# Edits to an antibody Fv modelled against a peptidase M15A domain

The target was Peptidase M15A C-terminal domain-containing protein.

Target sequence: MLNKYFKRKEFACRCGCGTSTVDAELLQVVTDVREHFGVPVVITSGHRCAKHNANVGGAKNSMHLTGKAADIKVQGITPYRVWSYLTARYPNRYGIGSYQNFTHIDVRDGCARW

Starting Fv, numbered sequentially along each chain: VH: QVQLQESGPGLVKPSETLSLTCTVSGGSISGRFVDWGWIRQPPGKGLEWIGSIYSGGYTEYNPSLKSRVTISVDTSKNQFSLKMNSMTAADTAVYYCARETMVLGASPSTRNSYEFDYWGQGTLVTVSS VL: QSALTQPPSVSGAPGQRVAISCTGSSANIGSLVDVHWYQQLPRTAPKLLIYGNSKRPSGVPDRFSGSQSGTSASLVITGLQPEDEADYFCQSDDISSEAEVFGTGTKVTVL

Structure prediction before any mutation:
Amino acid sequence: MLNKYFKRKEFACRCGCGTSTVDAELLQVVTDVREHFGVPVVITSGHRCAKHNANVGGAKNSMHLTGKAADIKVQGITPYRVWSYLTARYPNRYGIGSYQNFTHIDVRDGCARW
Amino acid sequence: QVQLQESGPGLVKPSETLSLTCTVSGGSISGRFVDWGWIRQPPGKGLEWIGSIYSGGYTEYNPSLKSRVTISVDTSKNQFSLKMNSMTAADTAVYYCARETMVLGASPSTRNSYEFDYWGQGTLVTVSS
Amino acid sequence: QSALTQPPSVSGAPGQRVAISCTGSSANIGSLVDVHWYQQLPRTAPKLLIYGNSKRPSGVPDRFSGSQSGTSASLVITGLQPEDEADYFCQSDDISSEAEVFGTGTKVTVL
């Protein structure tokens, strides 16, 4: 059990390799989103092993490879609104991306937006 | 509509390995946010979750059975399977396969949970010498 | 694994109301975990009856209702009918063991 909102299996690599690393800072940021919006959050992608990352077209140095990234969907909230919250809350930290069907958050050293 | 059907031997000798297969029809085993589970019920008794598998192969097992259980998936055949080692008379039960679906938390304080929305008909496995 | 506690049996006449309790702990029923219910007719597989504490799948009559409070959940059948004679099981997620857990089961008898 990770915390009161999330089980480890929600972040696990979907290829079945058994890999389920989740960085503690990432978990806090995702939990902040869950608490802020007060609605369920779905982890659409968490940890990705190298094989799975390649199969889904992920970058070679993707933060998903080390359990430091999550793609999330917040029930009833657009990916852009989640992006807007995260960018306002963490203006000089993290990688945050808005996609059509999810928001990407990673706890990189530095700041990236897309 | 999704349907599940168990297949495998109805009789297993003590200390041998049970091998069961569940065939999924009317839908793909590769759906997102669904897992595939095995549950057993000893005659006249309640339900016991054995374990579950995501179509990509990620597994969870009942801690009391974990040391002797393996669940696997074959997406090309739309099937998943149960292997249980070292069977004893206490393992005599009806074995069900079922689809396990994520349900969003009902309130702001509850986590996402999982429920079994489709079940196979069950197959009786007797462990006897 | 811990089981959720249910009364072994309840009974009622046709048209009456029966209630089935499901009692757990903060690890498996409480503010963090929702409860699901299953009906098992004689010699058949279980069928999902209630999910997310109180929601009914398509095809389940509204005389079946569910609720959750504290470390307990309840299934209520109003307008009891002969076809409701079955075993009923609650199910939840035990957050300490990360296992799916079922209740001990309740036989409903229609008099």

All structures and binding outcomes were computational estimates, and none was measured.

1. The first mutant carried heavy G105→F in CDR-H3, where the glycine only grazed target P40. The edit was predicted to impair binding, and the starting design remained the parent sequence. The mutant could not be placed reliably, but an aromatic ring may have been too bulky here, or the loop may have needed glycine's flexibility.

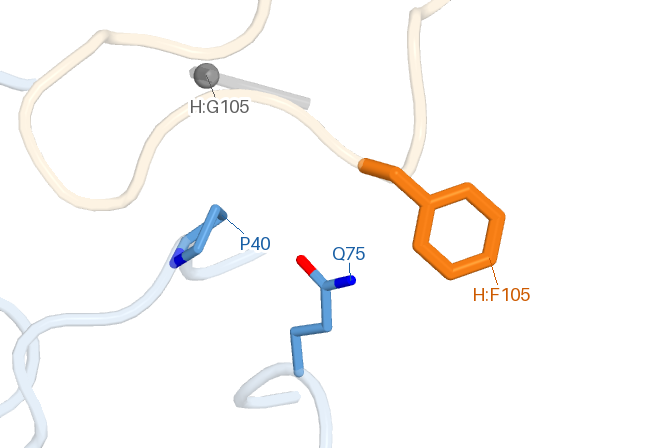
Heavy G105→F is overlaid on the parent's pose near target P40 and Q75, with the old side chain gray, the new one orange and target residues blue. These views use one predicted model apiece and draw its polar contacts as dashes; the description keeps to bonds found in a majority of the models.

2. Light E98→L replaced a CDR-L3 glutamate that lay against target M1 and hydrogen-bonded to its backbone. This mutant was predicted to bind worse and was discarded. Its position on the target was uncertain, although a leucine side chain cannot form hydrogen bonds, which suggested that greasy contact with the methionine was not enough.

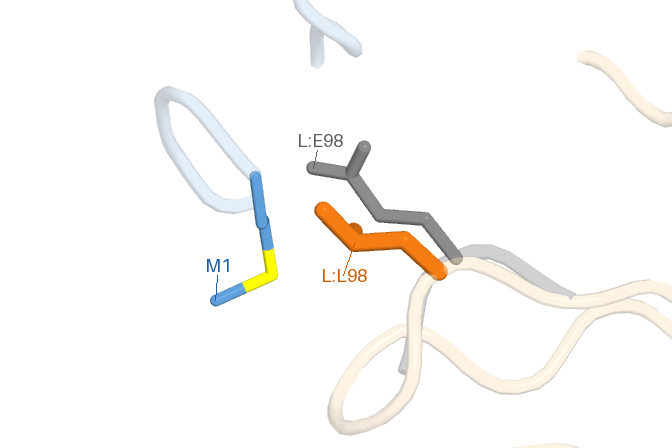
Light E98→L is overlaid on the parent's pose beside target M1.

3. Heavy G57→D in CDR-H2 was paired with heavy E100→Y in CDR-H3. The old residues had made only glancing contact with target G16 and K9, respectively. Together the edits were expected to hurt, and neither was kept. No dependable model emerged, so crowding of the glycine-rich target loop could not be distinguished from loss of a negative charge near the lysine.

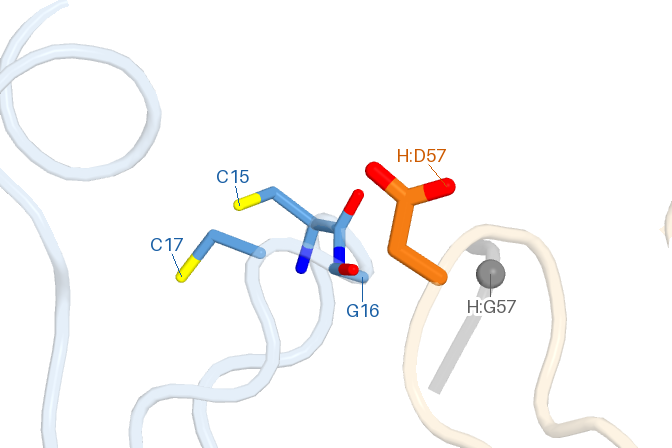
Heavy G57→D is overlaid on the parent's pose near target C15, G16 and C17.

4. Heavy D35→Y replaced a CDR-H1 aspartate that formed a salt bridge with target K9. The edit was predicted to boost binding, and this mutant became the parent sequence. The tyrosine scarcely reached K9, but CDR-H2 shifted: heavy Y58 left target A12, settled against target G16 and took over the backbone hydrogen bond to it from heavy G56. The benefit may therefore have been indirect, with the salt bridge dispensable because heavy E60 also paired with K9.

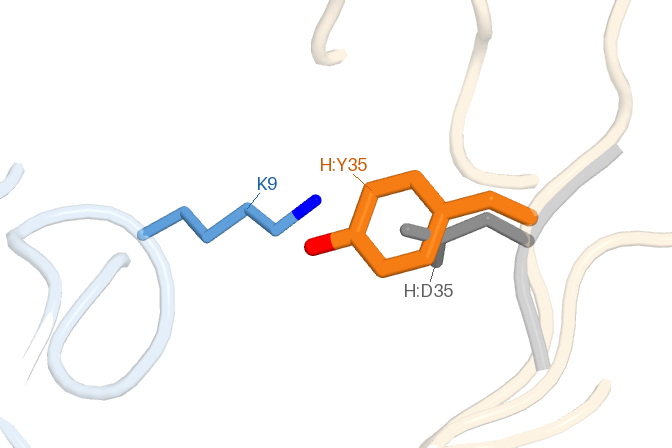
Heavy D35→Y is shown with target K9.

5. Light D93→E and light E98→D lengthened one CDR-L3 acid and shortened another. The aspartate had formed a salt bridge with target K7, while the glutamate touched target M1 and K7 and bonded to the M1 backbone. The pair was predicted to improve binding, and both edits were carried forward. Light E93 kept the salt bridge and light D98 kept its predecessor's contacts. Heavy Y114 gained contact with K7, while heavy R111 lost a hydrogen bond to the target F6 backbone. The new lengths perhaps fitted better around K7, though neither edit could be credited alone.

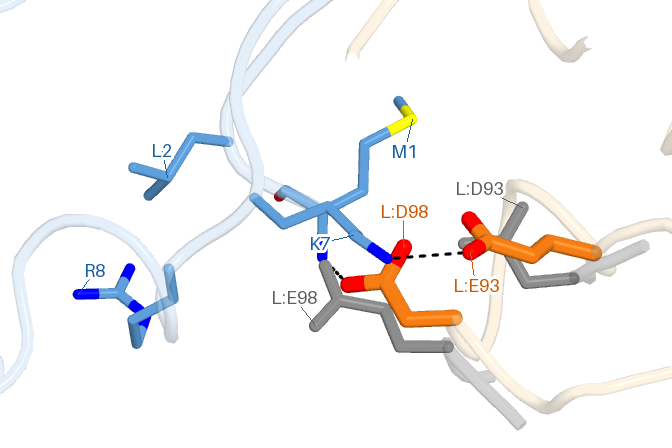
Light D93→E and light E98→D are shown with target M1, L2, K7 and R8.

6. Light L32→E altered a CDR-L1 leucine resting on target K4, and light I95→Y enlarged a CDR-L3 residue that just brushed target M1. Predicted binding diminished sharply, so the parent sequence stood. The complex could not be modelled with confidence. A glutamate might seem a natural partner for lysine, but the leucine may have been more useful against its hydrocarbon stem; alternatively, the tyrosine may have crowded the start of the target chain.

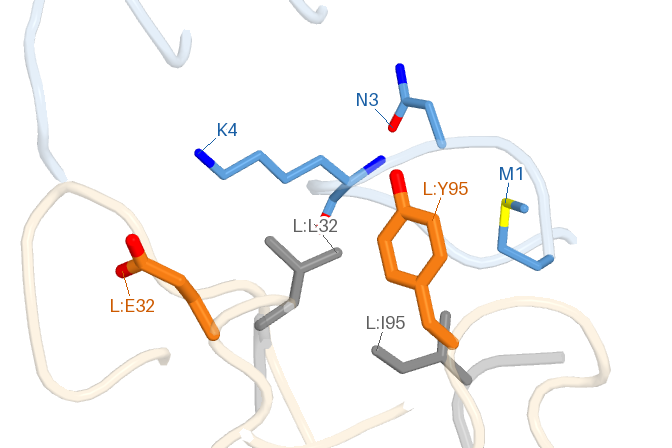
Light L32→E and light I95→Y are shown with target M1, N3 and K4.

7. Heavy L104→S was combined with light L32→M. The first leucine, in CDR-H3, lay against target P40 and Q75, and the second against target K4. The mutant was predicted to bind much worse and was set aside. No reliable arrangement was found. Serine would cover little of the proline, making it the likelier cause, although the more conservative methionine edit was not tested separately.

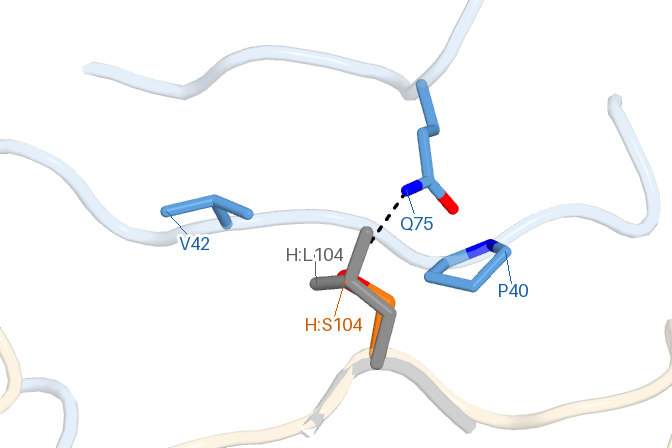
Heavy L104→S is shown with target P40, V42 and Q75.

8. Heavy E60→L removed a CDR-H2 salt bridge to target K9, while light D98→E lengthened the acid contacting target M1 and K7. These edits were predicted to destabilize the complex considerably, and both were dropped. Heavy L60 still touched K9 and light E98 retained the aspartate's contacts, but heavy P108 lost contact with target G38 and heavy Y114 with K7. With heavy D35 already gone, removing another acid near K9 may have been costly, as may the looser fit around K7.

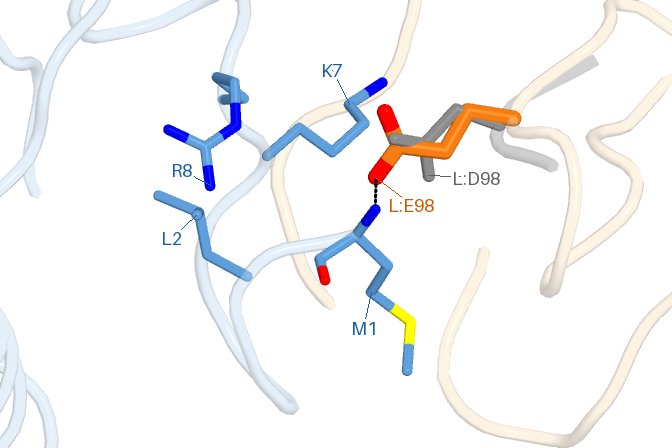
Light D98→E is shown with target M1, L2, K7 and R8.

9. Heavy Y54→N replaced a CDR-H2 ring that rested on target R14 and G16. It came with heavy P108→R in CDR-H3, where the proline touched target G38 and its backbone hydrogen-bonded to target R34. A large improvement in binding was predicted, and the mutant became the parent sequence. Heavy N54 bonded to the target C13 backbone, while heavy R108 preserved the proline's contacts. Heavy G56 recovered its backbone bond to G16 as heavy Y58 left that residue. Heavy Y35 bonded to the target K9 backbone and heavy F33 reached target T44, although heavy E60 lost its salt bridge. The smaller, polar asparagine plausibly let CDR-H2 sit closer to the exposed target backbone, but the edits' contributions were not separated.

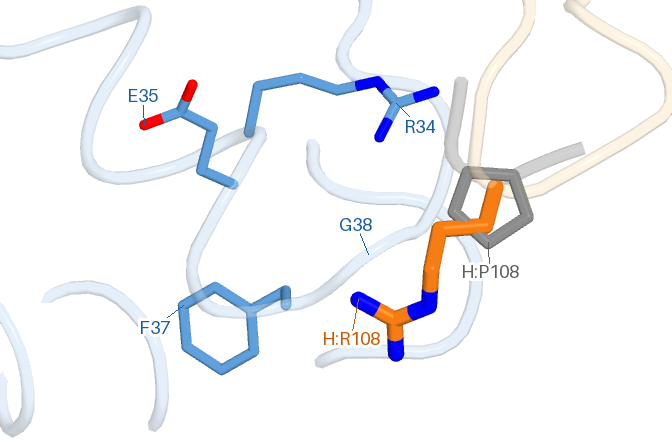
Heavy P108→R is shown with target R34, E35, F37 and G38.

10. Heavy R111→D reversed the charge of a CDR-H3 residue that lay along target Y5 and K7 and hydrogen-bonded to the target N3 backbone. The edit was expected to hurt badly and was rejected. The mutant's placement was unresolved, but aspartate presumably lacked both arginine's reach and its hydrogen-bond donors. A nearby target lysine was apparently not sufficient reason to introduce an acid.

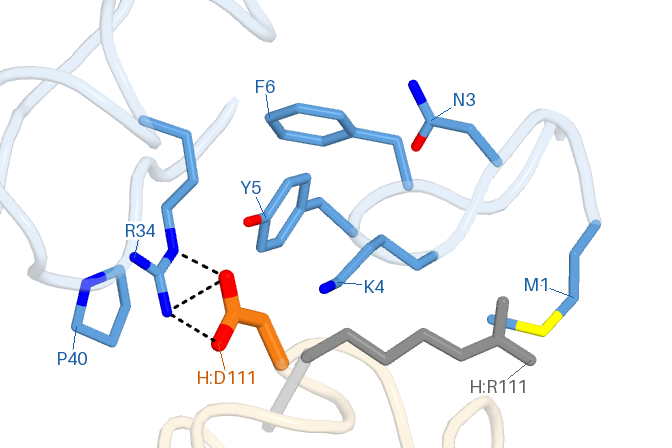
Heavy R111→D is shown with target M1, N3, K4, Y5, F6, R34 and P40.

11. Heavy L104→E and heavy R108→L changed the CDR-H3 residues contacting target P40 and Q75, and target R34 and G38, respectively. The combination was predicted to diminish binding, leaving the parent sequence unchanged. Heavy E104 bonded to Q75 and touched target V42 but left P40, and heavy L108 made no consistent contact. New hydrogen bonds appeared from the backbones of heavy G105, heavy S109 and light D98. These seemingly did not compensate for the lost packing, which included heavy Y114 on target K7, or for broken backbone bonds between heavy G56 and target G16 and C17.

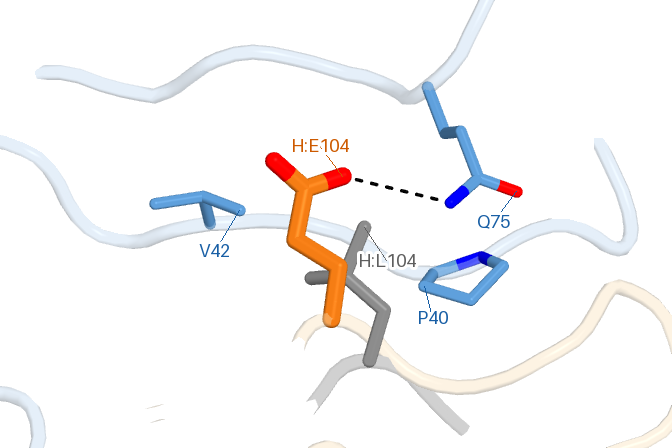
Heavy L104→E is shown with target P40, V42 and Q75.

12. Heavy Y58→R replaced a CDR-H2 tyrosine nestled among target R8, K9, A12, G18, T19 and S20, and heavy L104→F enlarged the residue against target P40 and Q75. Far weaker binding was predicted, and neither edit was retained. The model gave no trustworthy contacts. Arginine would have traded a broadly packed ring for positive charge beside R8 and K9, though the phenylalanine may also have fitted poorly.

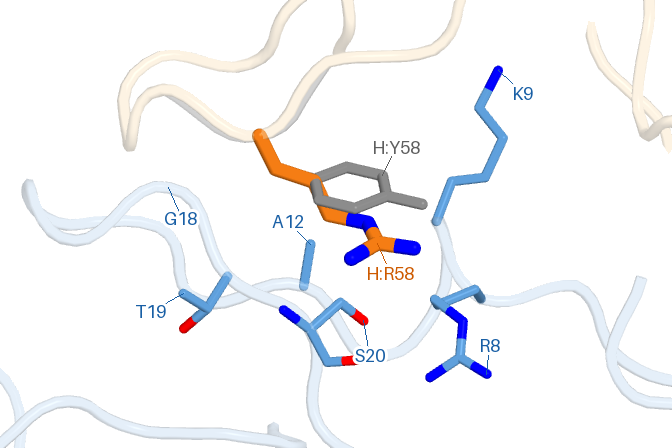
Heavy Y58→R is overlaid on the parent's pose among target R8, K9, A12, G18, T19 and S20.

13. Heavy T110→P altered a CDR-H3 residue whose backbone bonded to target R34. Light D98→L removed the acid that touched target M1 and K7 and bonded to the M1 backbone. The pair was predicted to impair binding severely and was discarded. Its docking was uncertain. Proline could have distorted the loop, and leucine at light 98 had already been unfavorable alone, so either edit may have contributed.

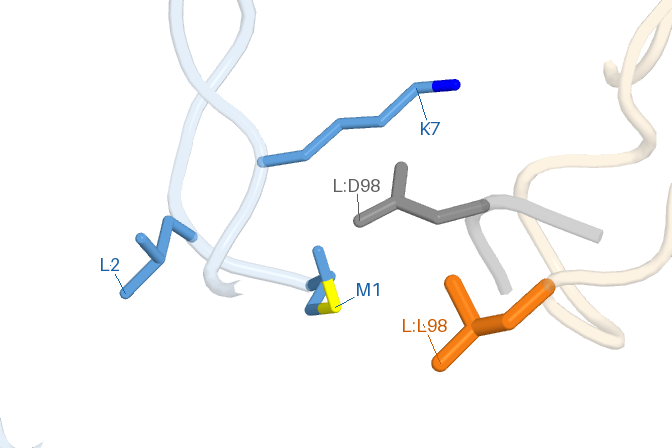
Light D98→L is shown with target M1, L2 and K7.

14. Heavy G57→P changed a glycine at the fringe of target G18, and heavy R108→S shortened the residue contacting target R34 and G38. The mutant was predicted to bind far worse, and the parent sequence was kept. Heavy S108 maintained the arginine's contacts, while heavy P57 only skimmed target G16 and G18. However, heavy G56 lost its backbone bonds to target C17 and G18, and heavy Y58 lost contact with target R8. The rigid proline may have disturbed its neighbors, although a cost from the serine could not be excluded.

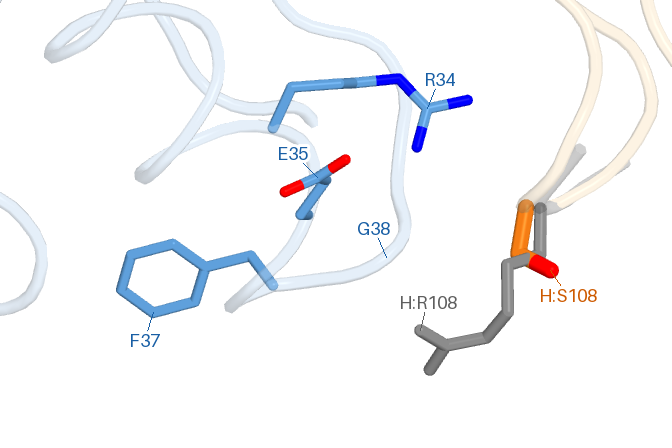
Heavy R108→S is shown with target R34, E35, F37 and G38.

15. Heavy G57→H replaced the same glycine near target G18, alongside light L32→I at the contact with target K4. Predicted binding was essentially unchanged, and the edits were not adopted. Heavy H57 leaned on target G16, light I32 preserved the K4 contact, and the heavy S107 backbone gained a bond to target R34. Unless opposing effects cancelled, heavy 57 had room for a sizable side chain, and light 32 accepted another branched hydrophobic residue.

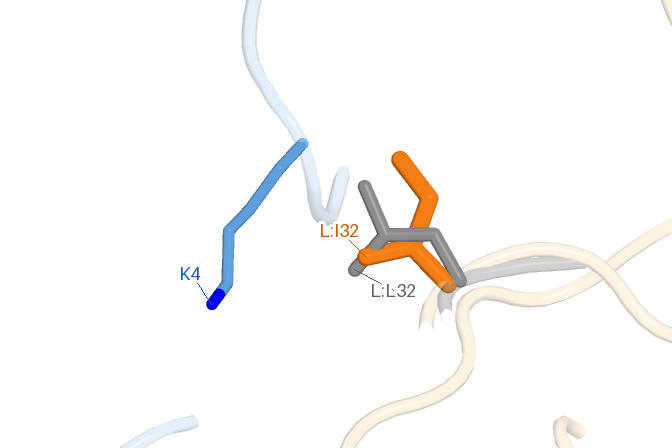
Light L32→I is shown with target K4.

16. Heavy R108→S was combined with light D98→E, altering the residues that contacted target R34 and G38, and target M1 and K7. The edits were predicted to destabilize the complex and were not kept. Heavy S108 retained the backbone bond to R34 but no longer touched G38. Light E98 stayed against M1 and K7 without bonding to the M1 backbone. Heavy Y114 lost contact with K7, as in mutant 8, which hinted that the shorter acid fitted better, though both mutants carried a second edit.

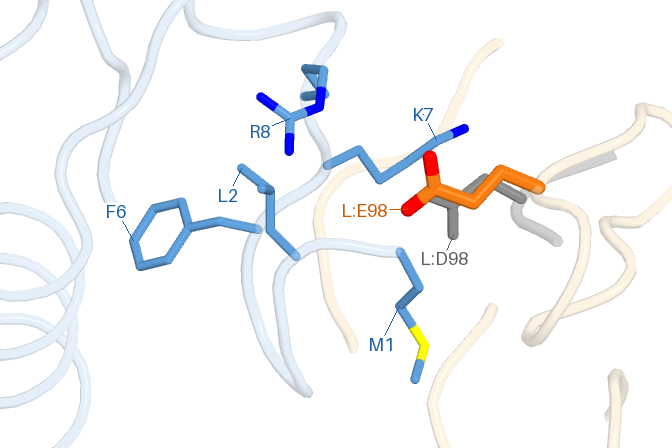
Light D98→E is shown with target M1, L2, F6, K7 and R8.

The best design was mutant 9, which carried heavy D35→Y, Y54→N and P108→R with light D93→E and E98→D. Its interface was modelled with confidence, and it was predicted to bind far better than the starting design.

Final sequence: VH: QVQLQESGPGLVKPSETLSLTCTVSGGSISGRFVYWGWIRQPPGKGLEWIGSINSGGYTEYNPSLKSRVTISVDTSKNQFSLKMNSMTAADTAVYYCARETMVLGASRSTRNSYEFDYWGQGTLVTVSS VL: QSALTQPPSVSGAPGQRVAISCTGSSANIGSLVDVHWYQQLPRTAPKLLIYGNSKRPSGVPDRFSGSQSGTSASLVITGLQPEDEADYFCQSEDISSDAEVFGTGTKVTVL

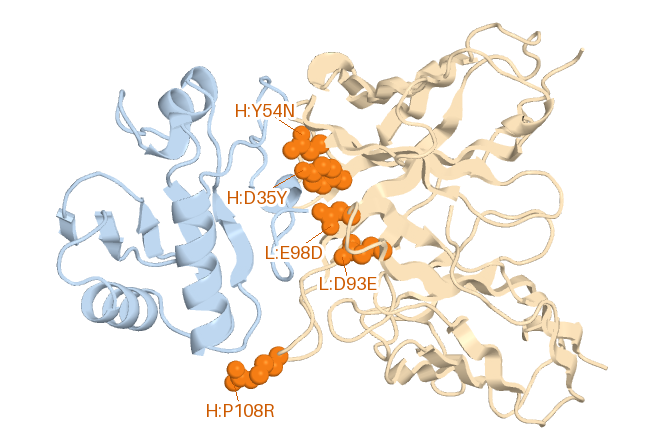
The final complex is shown with the target pale blue, the binder pale orange and the side chains that differ from the start as orange spheres.

The predictions favored a binder that met the target's lysines with both charge and packing. Acids at light 93 and 98, preferably glutamate and aspartate respectively, served target K7 and M1. Heavy E100 and light E100 formed salt bridges with target K9, while heavy Y35, Y58, E60 and Y114 packed around it. Target K4 suited a branched hydrophobic residue at light 32, and target N3, Y5 and K7 suited a long arginine at heavy 111.

Along target C13 to G18, the models favored backbone hydrogen bonds from compact residues, heavy N54, S55 and G56, with tyrosine retained at heavy 58. Heavy F33, M102 and L104 provided nonpolar cover over target P40, V42 and T44, and the backbones of heavy R108 and T110 engaged target R34.

The clearest things to avoid, because single edits isolated them, were phenylalanine at heavy 105, aspartate at heavy 111 and leucine at light 98. Paired edits gave less certain warnings against proline at heavy 57 or 110, against replacing heavy Y58, E60, L104 or R108, and against removing the negative charge at heavy 100.